# Shaping a nanobody against UPF0102 protein HC341_14435

Our target is UPF0102 protein HC341_14435, from Gammaproteobacteria: MTDSSRRERGRTQEERARRYLEGQGLHLRERNFLARGGELDLIMDHGDTLVFVEVRFRADARHGGALASIGRGKQQRIIRAALAYLQQRRLDRPCRFDVVALDDDNLEWIRDAFQAD

Our starting nanobody, numbered sequentially along its chain, is: QVQLVESGGGLVQAGGSLRLACIASGRASSIKAMAWFRQAPGKEREFVAAIILKLDYTYYGESVKGRFTISRDNAKNTVYLQMNRLKPEDTAVYFCAATERRFFLAERPESYAFWGQGTQVTVSS

Backbone model:
Amino acid sequence: MTDSSRRERGRTQEERARRYLEGQGLHLRERNFLARGGELDLIMDHGDTLVFVEVRFRADARHGGALASIGRGKQQRIIRAALAYLQQRRLDRPCRFDVVALDDDNLEWIRDAFQAD
Amino acid sequence: QVQLVESGGGLVQAGGSLRLACIASGRASSIKAMAWFRQAPGKEREFVAAIILKLDYTYYGESVKGRFTISRDNAKNTVYLQMNRLKPEDTAVYFCAATERRFFLAERPESYAFWGQGTQVTVSS
Repeated sequence: MTDSSRRERGRTQEERARRYLEGQGLHLRERNFLARGGELDLIMDHGDTLVFVEVRFRADARHGGALASIGRGKQQRIIRAALAYLQQRRLDRPCRFDVVALDDDNLEWIRDAFQAD
Repeated sequence: QVQLVESGGGLVQAGGSLRLACIASGRASSIKAMAWFRQAPGKEREFVAAIILKLDYTYYGESVKGRFTISRDNAKNTVYLQMNRLKPEDTAVYFCAATERRFFLAERPESYAFWGQGTQVTVSS
């Protein structure tokens, strides 16, 4: 699998997540925001709350429970990127971190999947 | 219930260096970030630098980027500001600030609930 094919597959899964979440009342602000030491997949509005969504593709359903527990290193990178986003866009709003876990057949949306502590 | 005390201010010649310290006491374990602001006579309070304590992630005001470094002591509730290549325009009272907020705009004074008394830094030409 080439790097280009991997990136295309990742964009497809992000689009599945985006479409699902917009159907749930969230609205896309931005995607694929890059900051020093981190990246944000989807950045969405849910009412007054700014939602940072990590999109994960899983081929093995046995890891479904572990998806709610993103490793601490990855959580820190996402939190750093979120804080950078707030500074760059000058946003002062309540924030939340969600995870969308996908495989070929299933999509799971985990609201408030981890805290910024 | 959080007290912040600055130290390390003084008189220094242009081109010189100075290190400020800010010690947090009281219920300091609730603090998520600490910052430095400065205020010159007749001017508004200006953001200098901030650090997210748990992540050691830092932000700098444009006028000090590359010259100042904010850091912390992991064993203490102390944050430092190392100021290098000082200029007369760096002359100001430097204030330590702290917030319990998880999400905030680092440059805005309103993000910070706790403030120190300030320490004078004077840079002579």

Every structure and verdict on binding here comes from a prediction, not a measurement.

## The CDR2 and CDR3 contacts

We begin with L55T, in the binder's CDR2, where leucine rests against the target's Gln76 and Arg80. The candidate ranks lower than the starting design, and the model cannot place it reliably. Threonine is shorter and more polar, so it may be unable to cover the hydrocarbon stems of those target side chains.

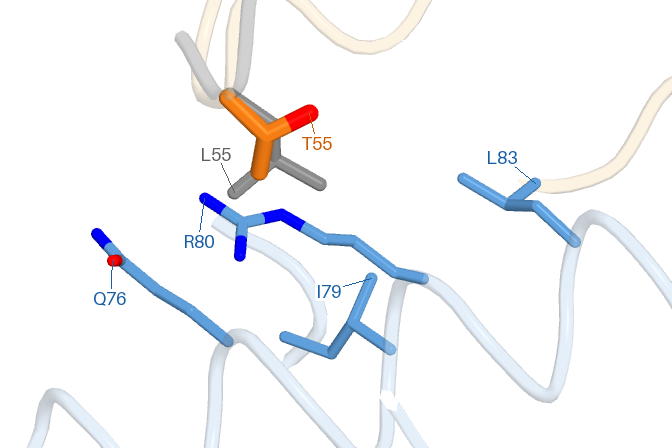
L55T laid onto the earlier pose, with the old side chain gray, the new one orange, and target residues Gln76, Ile79, Arg80 and Leu83 blue. These views use one predicted model apiece and draw its polar contacts as dashes; the discussion ignores those that don't recur across predictions.

Next we take I52L, Y59F and L105A together. In the binder, Ile52 touches target Leu83, Tyr59 touches target Gln87, and Leu105 of CDR3 lies against target Gln87 and Arg90. This combination scores below the start. Its docking is uncertain, and although alanine gives up much of leucine's packing surface, we cannot single out one substitution.

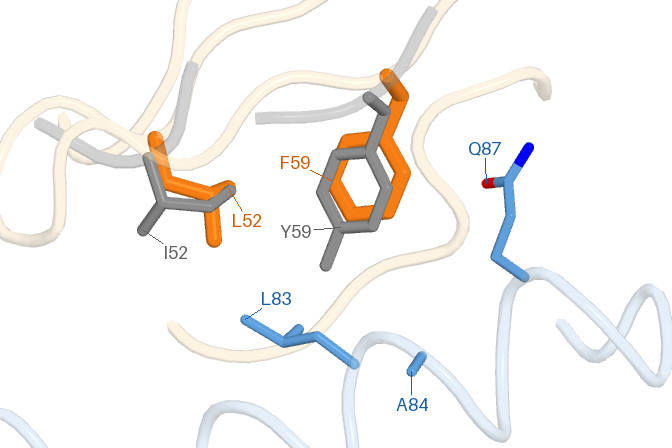
Y59F and I52L near target Leu83, Ala84 and Gln87.

What about R101F? This CDR3 arginine forms a salt bridge with the target's Asp92. By the model, the candidate is less likely to bind, and no dependable complex emerges. An aromatic ring may be a poor neighbour for a carboxylate, though we cannot tell from this whether the bridge itself matters.

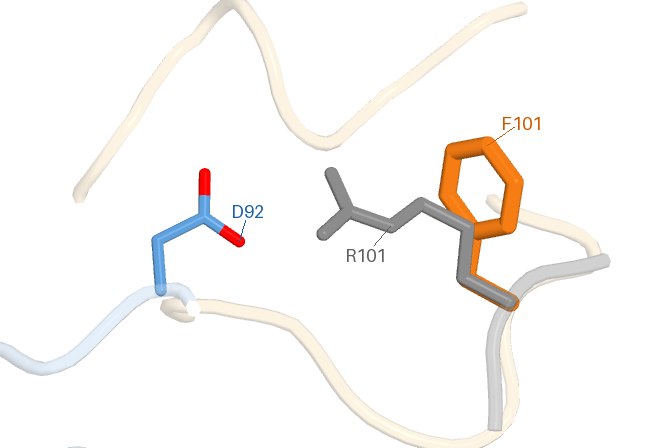
R101F beside target Asp92.

With L105T, we change only the leucine that lies against target Gln87 and Arg90. The result ranks worse than the start. We have no trustworthy structure to inspect, but a small polar side chain plausibly covers less of that surface.

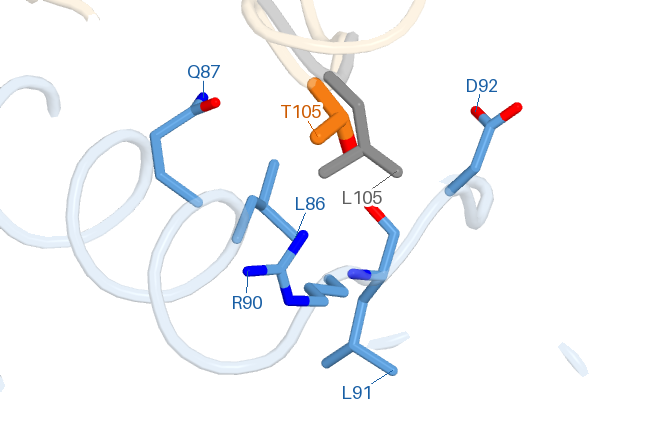
L105T among target Leu86, Gln87, Arg90, Leu91 and Asp92.

L105W puts a much larger side chain at that same contact with target Gln87 and Arg90. It is expected to be a weaker binder, again with no settled placement. Since tryptophan offers plenty of nonpolar surface, I infer that shape matters here too.

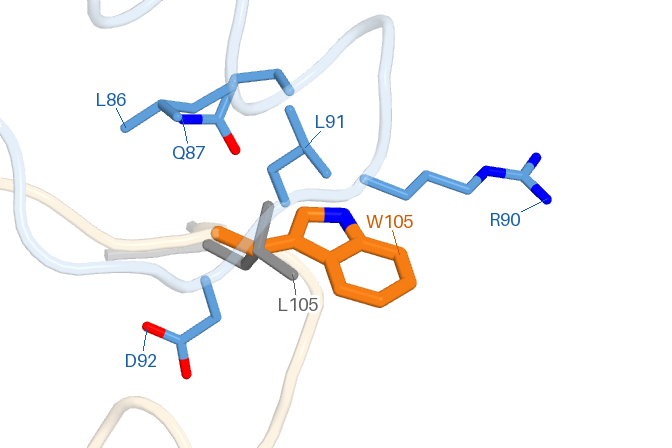
L105W among target Leu86, Gln87, Arg90, Leu91 and Asp92.

Back in CDR2, L55D puts a negative charge where leucine meets target Gln76 and Arg80. The candidate scores below the starting design, which remains the best design so far. You might imagine a salt bridge to that arginine, but the model finds no convincing arrangement. Like threonine, aspartate may be too short and polar to replace the packing.

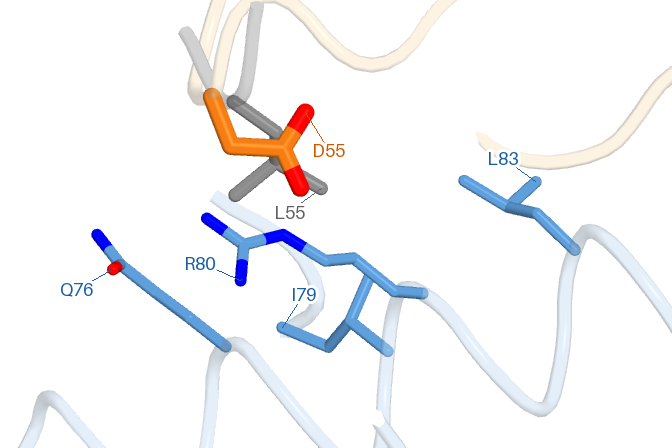
L55D laid onto the earlier pose, near target Gln76, Ile79, Arg80 and Leu83.

## The middle of CDR3

Now consider R102P. The binder's arginine hydrogen-bonds to target Gln115 and leans on target Ala116. This candidate ranks higher and becomes the best design so far. Proline only grazes target Leu83 and Ala116, so contacts do not explain the gain. One possibility is that its ring restricts the loop to a useful shape.

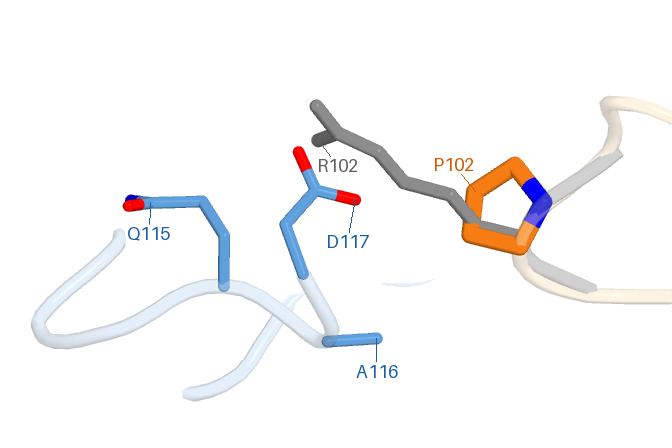
R102P near target Gln115, Ala116 and Asp117.

Keeping that proline, we move next door to F103L. The phenylalanine sits against a hydrophobic patch made of the target's Leu86, Cys95, Phe97 and Ala116. The candidate is expected to be a far stronger binder, and we carry it forward.

Leucine keeps those partners and adds target Ala82 and Leu83, suggesting that a smaller, branched side chain fits more snugly than a flat ring. Nearby, binder Pro102 settles against target Ala116, and binder Phe104 against target Leu83. The gain comes despite losses in CDR2, where Lys54 gives up a hydrogen bond to the backbone of target Asp117 and Leu55 leaves target Gln76.

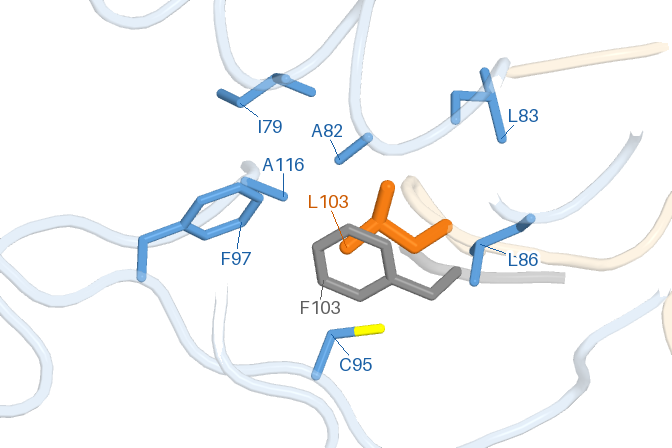
F103L among target Ala82, Leu83, Leu86, Cys95, Phe97 and Ala116.

Our next candidate combines P102I, F104V and E107S. The proline touches target Ala116, the phenylalanine touches target Leu83 and makes a backbone hydrogen bond to target Gln87, and the glutamate pairs with target Arg90. It ranks lower than the best design so far.

Isoleucine contacts target Ala116 and Asp117, valine keeps only the backbone bond, and serine merely brushes target Gln87. CDR2 recovers its lost contacts, but its Lys54 approaches the like charge of target Arg72, while binder Leu105 leaves target Asp92. The missing salt bridge and ring could both contribute.

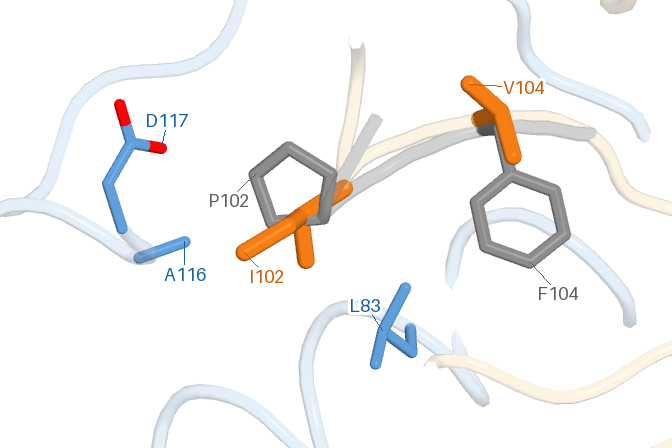
P102I and F104V near target Leu83, Ala116 and Asp117.

F104L changes that phenylalanine alone, with its ring on target Leu83 and its backbone bond to target Gln87. The candidate scores far below the best design so far. The backbone bond survives, but the side-chain contact goes. Binder Leu103 also loses target Leu86, and binder Leu105 loses target Asp92, so the ring may help hold its neighbours in position.

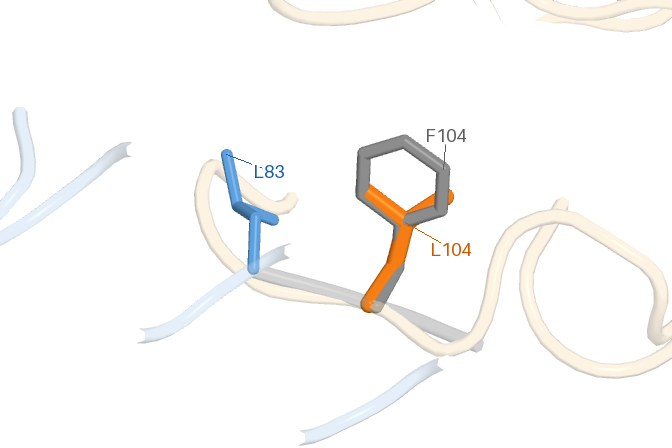
F104L beside target Leu83.

Then comes L105N, at a leucine that now spans target Gln87, Arg90, Leu91 and Asp92. By the model, this candidate is far less likely to bind. Asparagine hydrogen-bonds to the backbone of target Leu86 and still touches Asp92, but loses the remaining contacts. A new hydrogen bond apparently cannot pay for that much packing.

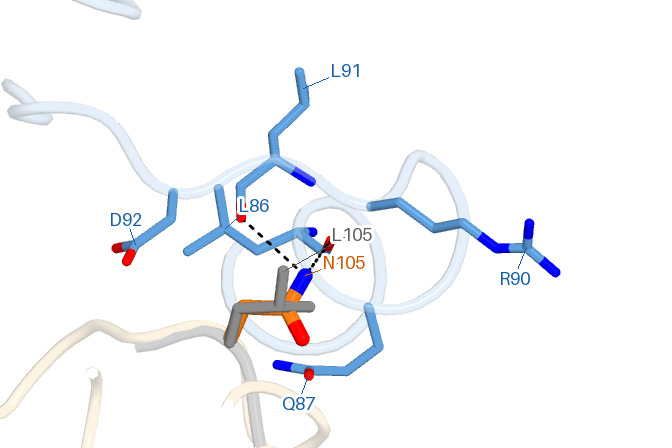
L105N among target Leu86, Gln87, Arg90, Leu91 and Asp92.

## Both loops along the target helix and around Asp92

Let us take Y59T, F104Y and L105W together. The tyrosine rests on target Gln87, the phenylalanine engages target Leu83 and Gln87, and the leucine covers target Gln87 and Arg90 through Asp92. This candidate ranks far worse, and its position on the target is unresolved. Tryptophan fares poorly alone in the starting design, which makes it a suspect, but the other substitutions may share the blame.

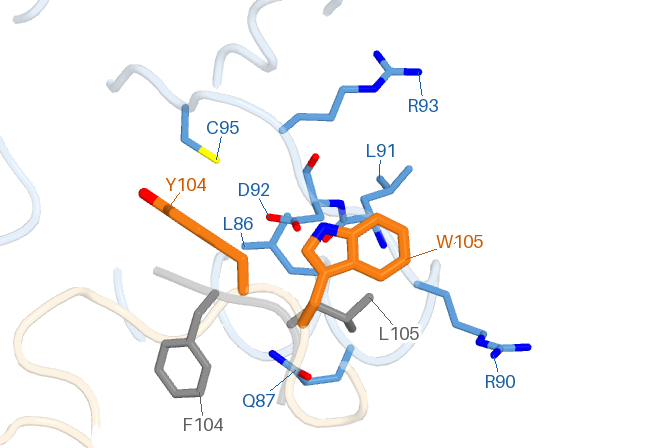
L105W and F104Y laid onto the earlier pose, near target Leu86, Gln87, Arg90, Leu91 and Asp92.

Another trio is L55Y, A106L and S111N. Here the leucine touches only target Arg80, the alanine makes a backbone hydrogen bond to target Gln87, and the serine has no lasting target partner. The candidate scores above the best design so far, and we keep all three substitutions.

The binder's Tyr55 reaches target Gln76, Ile79 and Ala116, makes a backbone hydrogen bond to target Arg80, and hydrogen-bonds to the backbone of target Ala116. Its Leu106 keeps the bond to target Gln87 and adds packing there, while its Asn111 hydrogen-bonds to target Asp92. Elsewhere in the binder, Lys54 regains its bond to target Asp117, Tyr57 gains target Leu83 and Ala84, and Phe104 loses target Leu83. Longer reach plausibly helps, but we cannot divide the credit.

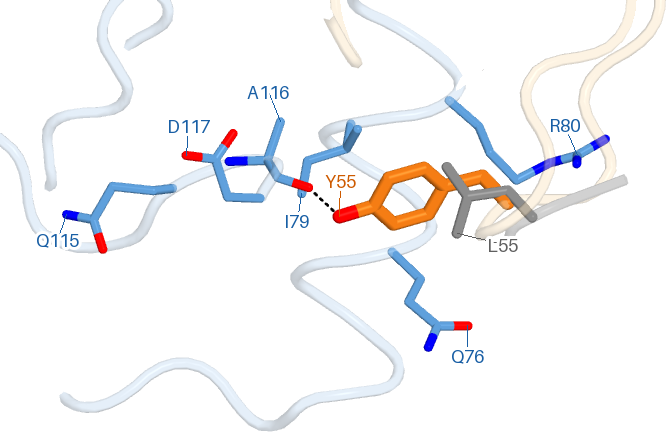
L55Y with the old binder laid onto the new pose, near target Gln76, Ile79, Arg80 and Ala116.

From there we try K54Y, D56S and L105G. The lysine touches target Asp117 and bonds to its backbone, the aspartate makes a backbone hydrogen bond to target Arg80, and the leucine still covers target Gln87 and Arg90 through Asp92. A far weaker binder is expected, with no reliable docking. Glycine removes a side chain and loosens the loop, which could be enough, though the CDR2 changes are not tested separately.

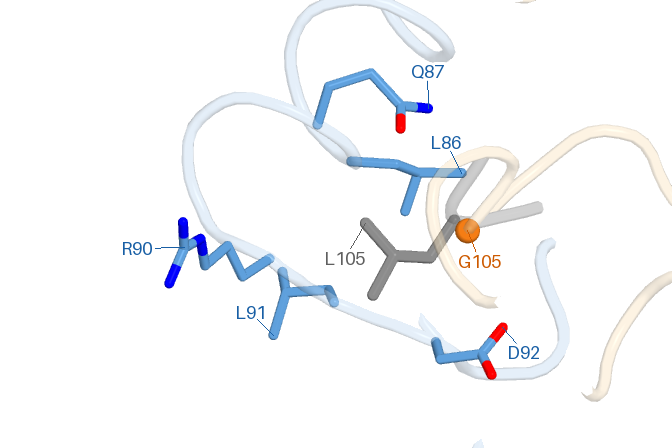
L105G laid onto the earlier pose, among target Leu86, Gln87, Arg90, Leu91 and Asp92.

R101K revisits the salt bridge to target Asp92, this time preserving the positive charge. The candidate ranks about level with the best design so far, and arginine stays. Lysine makes no persistent target contact, while binder Leu105 gains a backbone hydrogen bond to target Asp92. This bridge therefore seems dispensable here, perhaps because binder Arg108 and Asn111 also engage that aspartate.

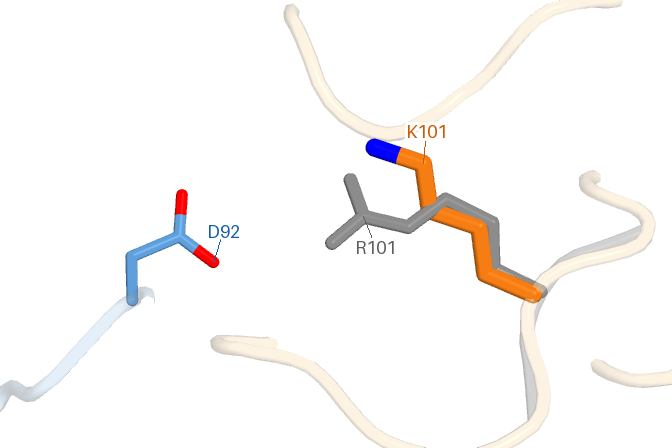
R101K beside target Asp92.

Now take Y59L, L106V and N111D. The tyrosine and leucine both lie against target Gln87, and the asparagine hydrogen-bonds to target Asp92. The candidate ranks far lower. Both replacements at target Gln87 maintain contact, but binder Asp111 puts a negative charge beside target Asp92. Binder Tyr55 also shifts, trading its bond to target Arg80 and its hold on Ala116 for a bond to target Gln76 and contact with Leu83. Charge repulsion is a likely contributor, though not an isolated one.

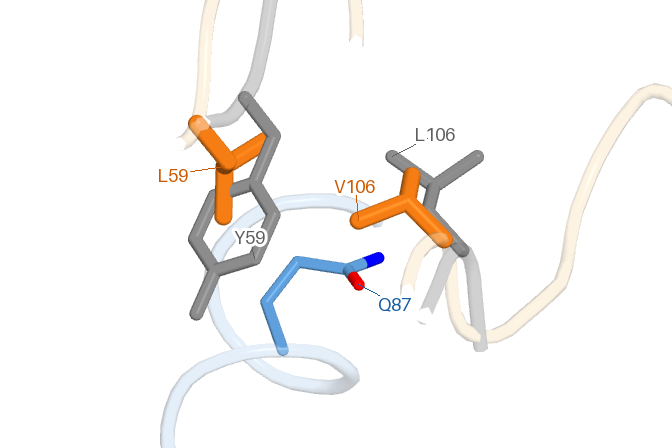
L106V and Y59L beside target Gln87.

## The whole interface

The best design overall carries L55Y, R102P, F103L, A106L and S111N. It ranks far higher than the start, and its interface is predicted with confidence.

Its sequence is: QVQLVESGGGLVQAGGSLRLACIASGRASSIKAMAWFRQAPGKEREFVAAIILKYDYTYYGESVKGRFTISRDNAKNTVYLQMNRLKPEDTAVYFCAATERPLFLLERPENYAFWGQGTQVTVSS

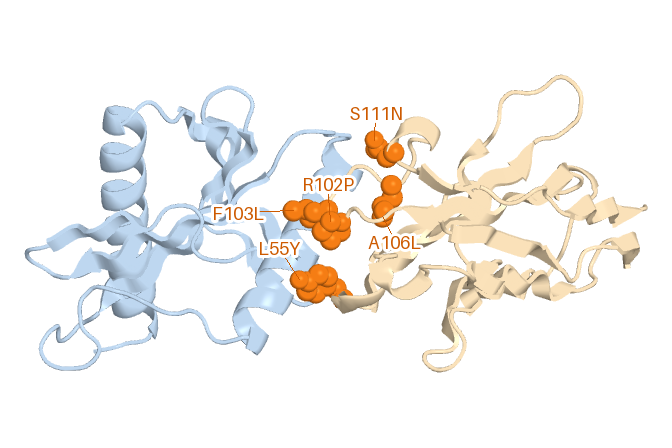
The final complex, with the target pale blue, the binder pale orange, and side chains that differ from the start as orange spheres.

So what does this target want? In CDR3, the predictions favor closely fitted nonpolar side chains: proline at 102, leucine at 103 against the patch around target Leu86 and Phe97, phenylalanine at 104, and leucine at 105 across target Gln87 and Arg90 through Asp92. As a group, they also favor tyrosine at binder position 55, leucine at 106 and asparagine at 111. Around this core, binder Glu107 and Arg108 complement the charges of target Arg90 and Asp92, while binder position 101 accepts arginine or lysine.

The predictions argue against short polar residues at binder position 55, phenylalanine at 101, leucine at 104, and probably a negative charge near target Asp92. Most consistently, they favor keeping the binder's Leu105, since every candidate that replaces it ranks lower, whether the replacement is smaller, larger or more polar.